# Reshaping a minibinder against adenylyl-sulfate kinase

Our target, a bacterial adenylyl-sulfate kinase: MVVWLIGLSGSGKTTLANEIVKNINKKNRNTILIDGDMIREIFNNDLGYSMDDRLLNAQRICQLGKLLDKQGVNVVCAILSIFPETRAWNRENIENYYEVYIDTPIEVLIERDSKGLYSKFKRGEISDVAGMDIKFPIPNKADLVIKNISSKKAFLKFSKPIIDKILES

Our starting binder, 66 residues long: MSDDDDSSSDASGLDEEELEERIPLFKVAMKLFKRQKNDEGLDVVEKIYERYAKLLEKKKKRKKKQ

A model of the two together, with the target as the first chain:
């Protein structure tokens, strides 16, 4: 199964992905975590953060996810996911696809600013930040929508229905 | 295992170009499992990689005979 965890930077997608993989691997040791930075690093950082490069990196993850799903290897992806076309492709081409949207309001993300990303953008030190100068197309066909507006403990409880979905696949 | 035992699998139905496209992706998966210290997952993907590599060798040998 491919689990596609969608969210803006700081939304909690990586935190939730780590919780899922940690717990599922106690029962099934063939589940892998993927994020965009892991894929970029494996390809020797040959891609930047332009829209064309972001699309190519997303397509690499989509192809890897499809291939592993066919082999019964589970994949948990923590993905920014700014391309609705890649989500549509995943729904059509990945047999066991489960899409999760982590809905954290942009105002909350800016206030938290856990990596200093949004502050750097506002100072003009960086560009091409999703939710700021790059539009983030909100998922409208997600199988699960999670509101990350309360405690970390409450947020991490959403790992349970996702783990159950992987185990049922 | 004989090649006939794998004749019904998706991998055995792939041409040389398709095998060459997919084999690097299994190497990426192996690197990911290794970095995440998941030895059981690494073993699973290594076996898949070896099967695909053997099938590619077979298709190259058959093409050379023709």
């Amino acid at each position: 199964m491919v689990v596609w965890l969608i969210g803006l930077s700081g939304s909690g997608k990586t935190t939730l992905a780590n919780e899922i993989v940690k717990n599922i691997n106690k029962k099934n040791r063939n589940t892998i975590l993927i994020d965009g930075d892991m894929i970029r690093e494996i390809f020797n950082n040959d891609l930047g953060y332009s829209m064309d490069d972001r699309l190519l990196n997303a397509q690499r993850i989509c192809q890897l996810g499809k291939l592993l799903d066919k082999q019964g290897v589970n994949v948990v992806c923590a993905i920014l996911s700014i391309f609705p076309e890649t989500r549509a492709w995943n729904r059509e081409n990945i047999e066991n696809y489960y899409e999760v949207y982590i809905d954290t309001p942009i105002e909350v993300l800016i206030e938290r600013d856990s990596k200093g990303l949004y502050s750097k953008f506002k100072r003009g030190e960086i560009s091409d930040v999703a939710g700021m100068d790059i539009k983030f197309p909100i998922p409208n066909k997600a199988d699960l929508v999670i509101k990350n507006i309360s405690s970390k403990k409450a947020f991490l409880k959403f790992s349970k229905p996702i783990i159950d979905k992987i185990l049922e696949s | 295992m004989s090649d006939d035992d794998d004749s019904s699998s998706d991998a055995s139905g792939l041409d040389e170009e398709e095998l060459e496209e997919r084999i690097p992706l299994f190497k990426v998966a192996m690197k990911l499992f290794k970095r995440q210290k998941n030895d059981e997952g690494l073993d699973v993907v290594e076996k898949i990689y070896e099967r695909y590599a053997k099938l590619l060798e077979k298709k190259k040998k058959r093409k050379k005979k023709q």

The site combines a target strand, Thr31 to Ile34, with helices carrying Met38, Ile42, Leu67 and Leu68. Polar target residues such as Asn28, Asn30 and Gln71 accompany this greasy patch. The binder lays its first helix across it, and its second helix adds further contacts.

Every structure and outcome here is computed, not measured. We compare each variant with the working design, the best one so far.

## Phe33Met, Arg35Ala and Arg51Phe

The predicted outcome of these swaps is a large loss. In the starting binder, Phe33 rests against the target's Asn30, Thr31, Ile32 and Val73, Arg35 forms a salt bridge with target Glu41, and Arg51 grazes target Gln71. The variant has no reliable placement on the target, so we cannot trace the damage. We keep the starting design.

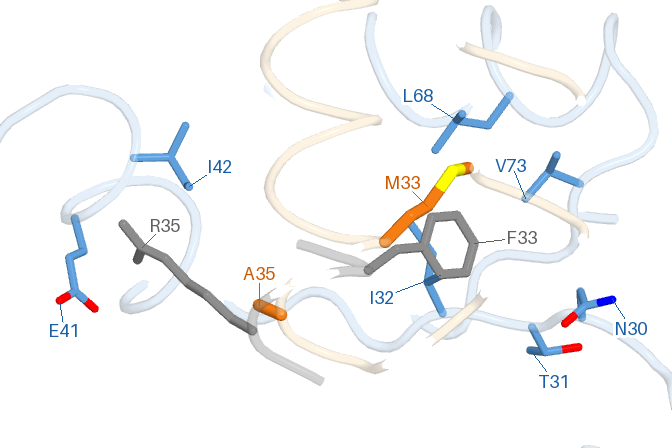
Phe33Met and Arg35Ala near target Asn30, Ile32, Glu41 and Val73, with old side chains gray, new ones orange and target residues blue. The close-ups each come from a single predicted structure, whose polar contacts are dashed; the text follows the consensus of the predictions, so the two can differ.

## Leu25Tyr, Gln36Met and Arg51Asn

Grafting these onto the working design loosens its predicted grip. Tyr25 reaches more of the target than leucine does, adding Arg60 and Leu64. But Met36 cannot make glutamine's hydrogen bond to the backbone of target Leu33, Asn51 finds no lasting partner, and binder Tyr52 loses its bond to target Gln71. The extra packing apparently fails to repay those polar contacts.

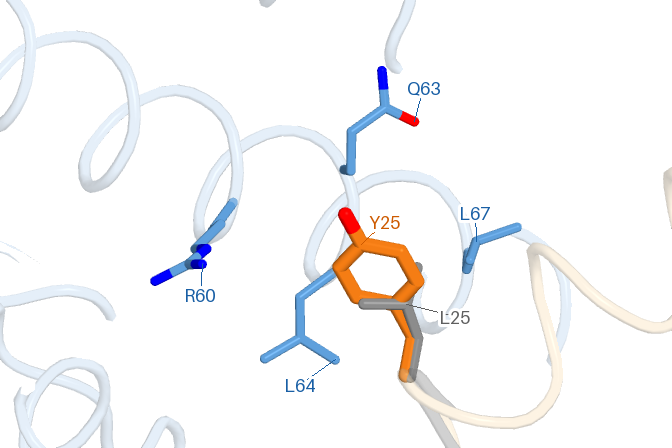
Leu25Tyr beside target Arg60, Gln63, Leu64 and Leu67.

## Leu25Lys, Arg35Lys and Glu40Trp

This variant is predicted to be a far weaker binder, and it sits differently on the target. Trp40 takes over the patch around target Gln63 and Leu67 that Leu25 occupies in the working design. Lys25 ends up skimming the target's Asn28 loop, and Lys35 makes no salt bridge. Plausibly, a charge suits that greasy patch poorly, and the tryptophan favors another arrangement.

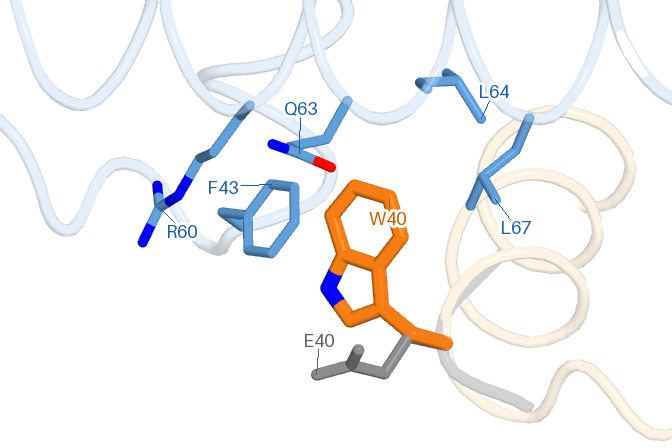
Glu40Trp near target Phe43, Gln63, Leu64 and Leu67, with the old binder laid onto the new pose.

## Glu21Lys, Lys31Ile and Glu40Arg

With these applied, predicted binding is enhanced. Binder position 21 has no stable contact before or after. Ile31 meets target Ile42 as the lysine does, but offers a wholly hydrophobic side chain to a hydrophobic partner. Position 40 gives up its salt bridge with target Arg29 and lies against Asn28 instead. We cannot assign the credit, but all three swaps enter the working design.

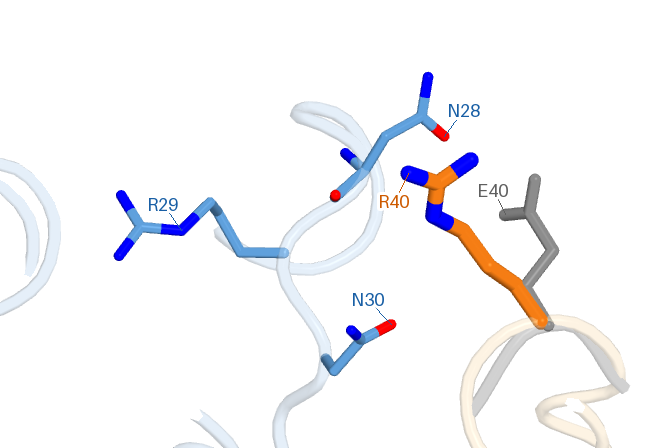
Glu40Arg beside target Asn28, Arg29 and Asn30.

## Arg22Asp and Phe26Leu

The model has this pair binding the target more tightly. Both positions still lean on target Leu67, although Leu26 gives up phenylalanine's contact with target Gln71. Meanwhile, binder Tyr52 gains contact with Leu67. Perhaps the smaller side chains let the second helix settle closer. We carry both swaps forward.

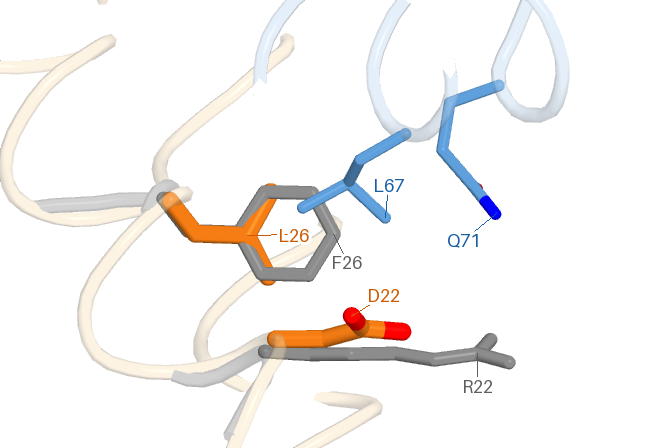
Phe26Leu and Arg22Asp beside target Leu67 and Gln71.

## Arg35Lys, Val44His and Lys59Arg

This variant is predicted to perform on par with the working design, which we keep. By now, binder Arg35 only brushes target Glu41, and lysine does likewise. His44 trades valine's packing against target Asn30 for glancing contacts, while position 59 stays unengaged. Little of substance seems to be gained or lost.

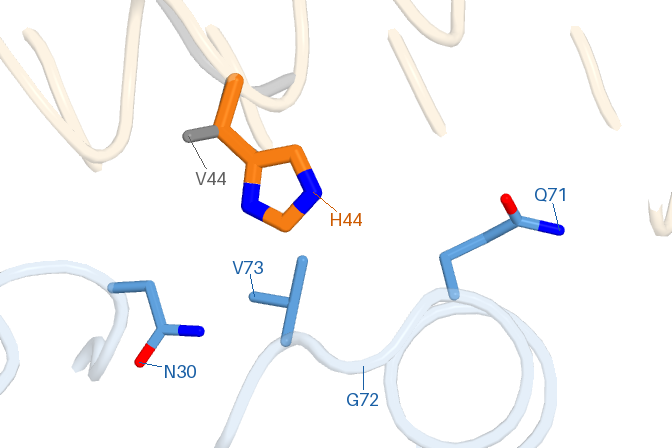
Val44His near target Asn30, Gln71, Gly72 and Val73.

## Leu25Thr, Phe33Tyr and Val44Ile

The computed outcome here is a loss. Tyr33 gains a hydrogen bond to the backbone of target Asn30, but lacks phenylalanine's contacts with Thr31 and Val73. Thr25 no longer reaches target Gln63, while Ile44 keeps target Asn30. Elsewhere, binder Asn38 bonds to the backbone of target Thr31, but binder Ala29 and Tyr52 slip off target Leu68 and Leu67, respectively. New hydrogen bonds, it seems, need not make up for lost packing.

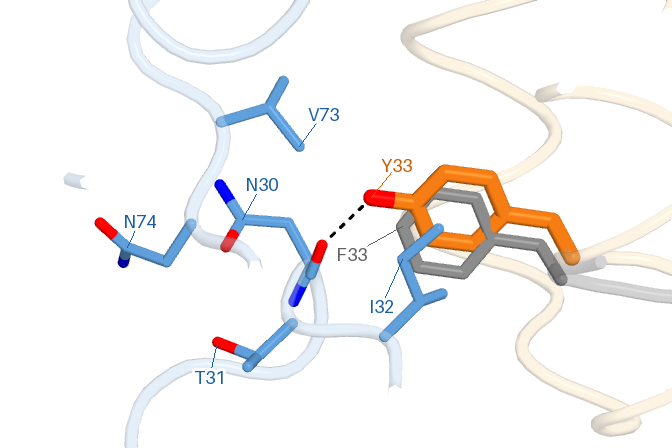
Phe33Tyr among target Asn30, Thr31, Ile32 and Val73.

## Asp15Ser and Ile48Lys

Adding these to the working design weakens its modelled hold. Binder position 15 lies in a loop, without a lasting target contact. Lys48 still meets target Gln71, but replaces a compact hydrophobic group with a flexible, charged one. Binder Tyr52 also leaves target Leu67, which may matter more than the bond that binder Asn38 gains to the backbone of target Thr31.

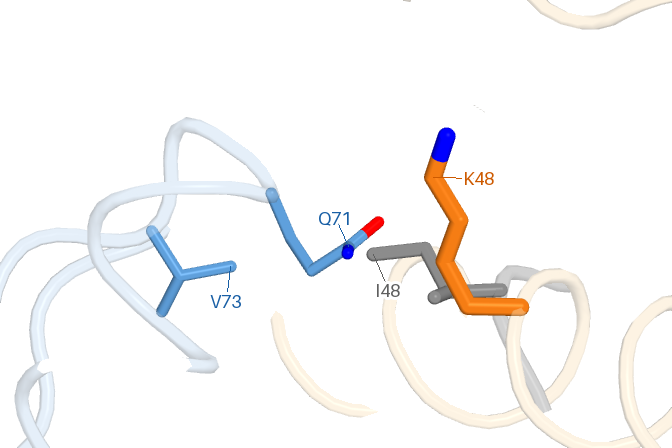
Ile48Lys near target Gln71 and Val73.

## Gln36Ile and Ile48Met

This variant comes out as a far weaker binder in the prediction. Binder Gln36 both nestles against the target strand and hydrogen-bonds to its backbone at Leu33; isoleucine cannot make that bond and hardly reaches the strand. Met48 adds target Leu67, and binder Val44 gains target Val73. However, binder Leu32 loses target Met38, and binder Tyr52 loses its bond to target Gln71. Both ends of the interface appear to suffer.

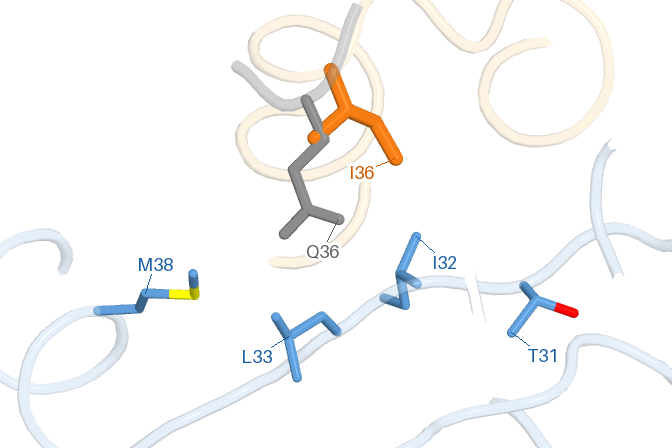
Gln36Ile beside target Thr31, Ile32, Leu33 and Met38.

## Asp22Tyr, Leu32Ile and Val44Ser

With these applied, binding is expected to be greatly reduced. Tyr22 simply keeps target Leu67, and Ser44 only skims target Asn30. Binder Leu32 normally sits among the target's Ile32, Ile34, Met38 and Ile42. Isoleucine, which branches closer to the backbone, misses Ile34, and binder Gln36 stops packing against target Leu33. Shape may count here as much as hydrophobicity.

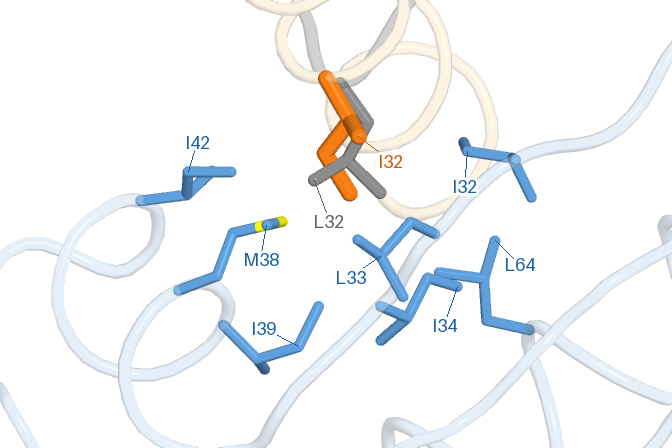
Leu32Ile among target Ile32, Ile34, Met38 and Ile42.

## Gln36Asn, Arg40Val and Tyr52Ser

These swaps leave the binder holding less tightly in the model. Asn36 retains the amide, but is one carbon shorter and makes no bond to target Leu33. Val40 touches target Arg29, giving up the hydrogen bond that Arg40 makes to target Asn28 in the working design. Ser52 loses both target Leu67 and Gln71. Any of these losses could contribute.

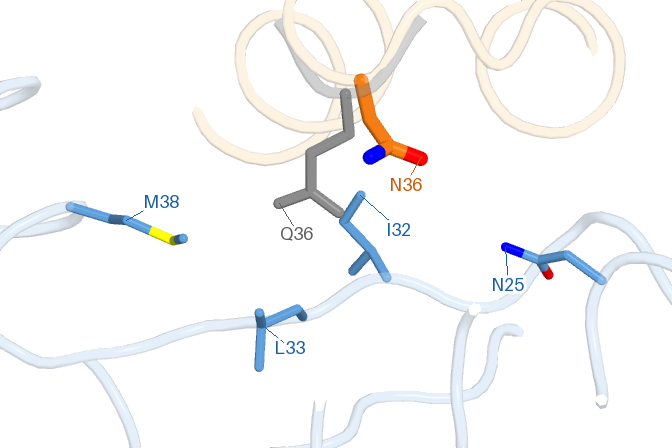
Gln36Asn near target Ile32, Leu33 and Met38.

## Leu32Met, Asn38Ser and Val45Pro

In the prediction, this variant performs far worse than the working design. Met32 actually keeps all of leucine's target partners and adds Ile39 and Leu64, while the other swaps remove only faint contacts. The contacts therefore don't explain the result. One suspect is Pro45, since proline lacks the backbone hydrogen needed within the binder's second helix.

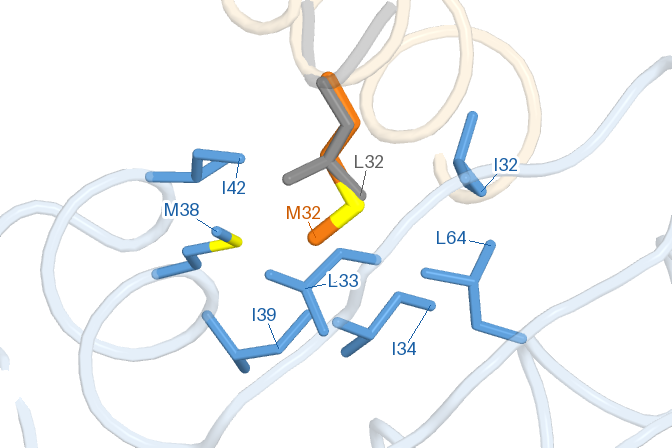
Leu32Met among target Ile32, Ile34, Met38, Ile39, Ile42 and Leu64.

## Ser7Ala and Leu42Phe

The computed outcome is essentially no change. Binder position 7 is in a loop and position 42 in the second helix, and neither holds on to the target before or after. That probably explains the tolerance, and the working design stands.

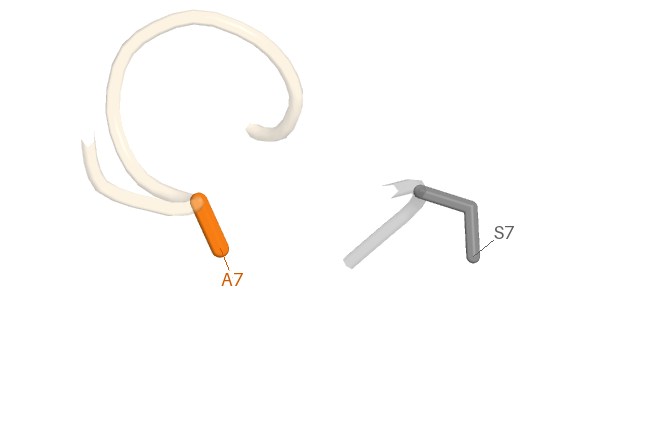
Ser7Ala, with the old binder laid onto the new pose and no target residue close enough to draw.

## Lys21His, Ala29Val and Val44Phe

Grafting these on leaves the predicted grip about the same. His21 grazes target Gln63, as the lysine now does. Val29 keeps target Leu68, Phe44 adds target Val73, and binder Val28 picks up target Leu64. Against that, binder Tyr52 loses target Leu67. Gains and losses may cancel, and we adopt none of these swaps.

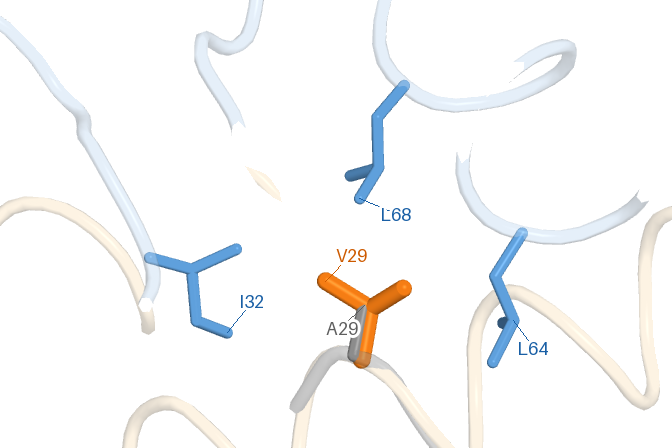
Ala29Val near target Ile32, Leu64 and Leu68.

## Arg40Leu, Val44Ala and Val45Ala

This variant is a weaker binder by prediction. Leu40 cannot reproduce arginine's hydrogen bond to target Asn28 and merely brushes Asn30. The alanines lose Val44's packing against target Asn30 and Val45's light touch on target Val73. Together, these swaps seem to release the second helix from the target's loops.

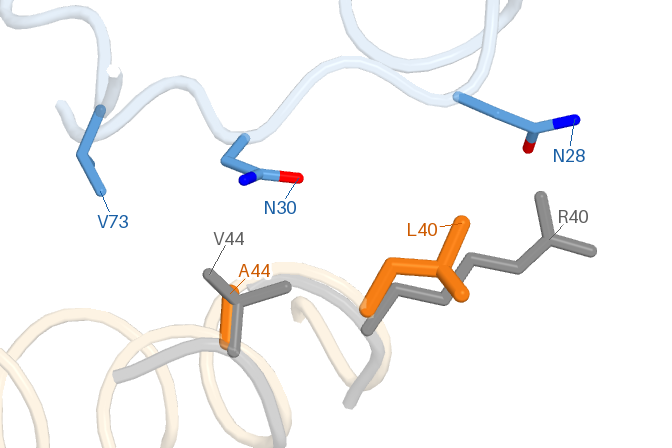
Arg40Leu and Val44Ala near target Asn28, Asn30 and Val73.

## Leu32Val, Val44Ile and Tyr52Met

With these applied, modelled binding is reduced. The shorter Val32 keeps the target's Ile32 and Met38 but misses Ile34 and Ile42. Ile44 makes only light contacts. Met52 still lies against target Gln71, but without tyrosine's hydrogen bond or its contact with target Leu67. An underfilled hydrophobic patch and a missing hydroxyl are both plausible costs.

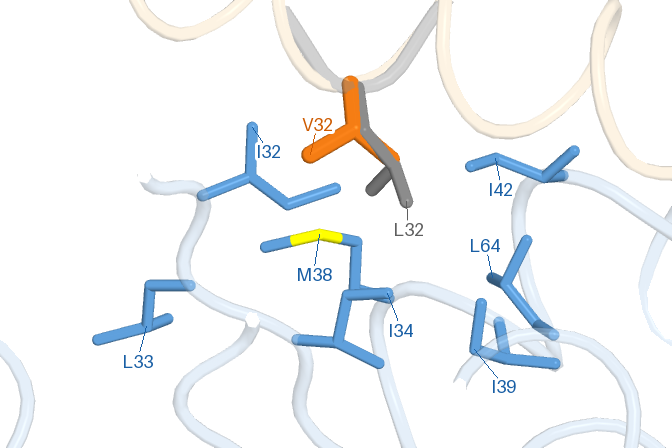
Leu32Val among target Ile32, Ile34, Met38 and Ile42.

## What this target wants

The best design overall carries Glu21Lys, Arg22Asp, Phe26Leu, Lys31Ile and Glu40Arg: MSDDDDSSSDASGLDEEELEKDIPLLKVAMILFKRQKNDRGLDVVEKIYERYAKLLEKKKKRKKKQ

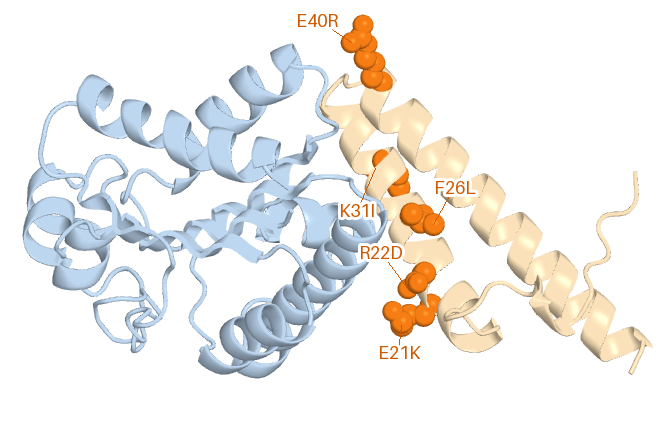
The final complex, with the target pale blue, the binder pale orange and side chains that differ from the start as orange spheres.

Its interface is confidently modelled, and it is predicted to bind better than the start. Because swaps always come in groups, our lessons about single positions remain inferences.

The predictions favor a hydrophobic face on the binder's first helix. Leu32 fits among target Ile32, Ile34, Met38 and Ile42, with Phe33 against target Ile32 and Val73. Binder Val28 and Ile31 cover target Ile42, while Leu25, Leu26 and Ala29 cover the target's Leu67 and Leu68, joined by a short Asp22. On the second helix, Val44 and Ile48 rest against target Asn30 and Gln71.

Around that face, the predictions favor polar side chains with enough reach: binder Gln36 for the backbone of target Leu33, Arg40 for target Asn28, and Tyr52 for target Gln71. Binder positions 7, 21, 35, 42 and 59 look more forgiving, and position 44 can accept larger rings.

They argue against shortening or reshaping binder Leu32, replacing Phe33, putting lysine at 25 or 48, placing proline in the second helix, and trading away those three hydrogen bonds for extra hydrophobic contact.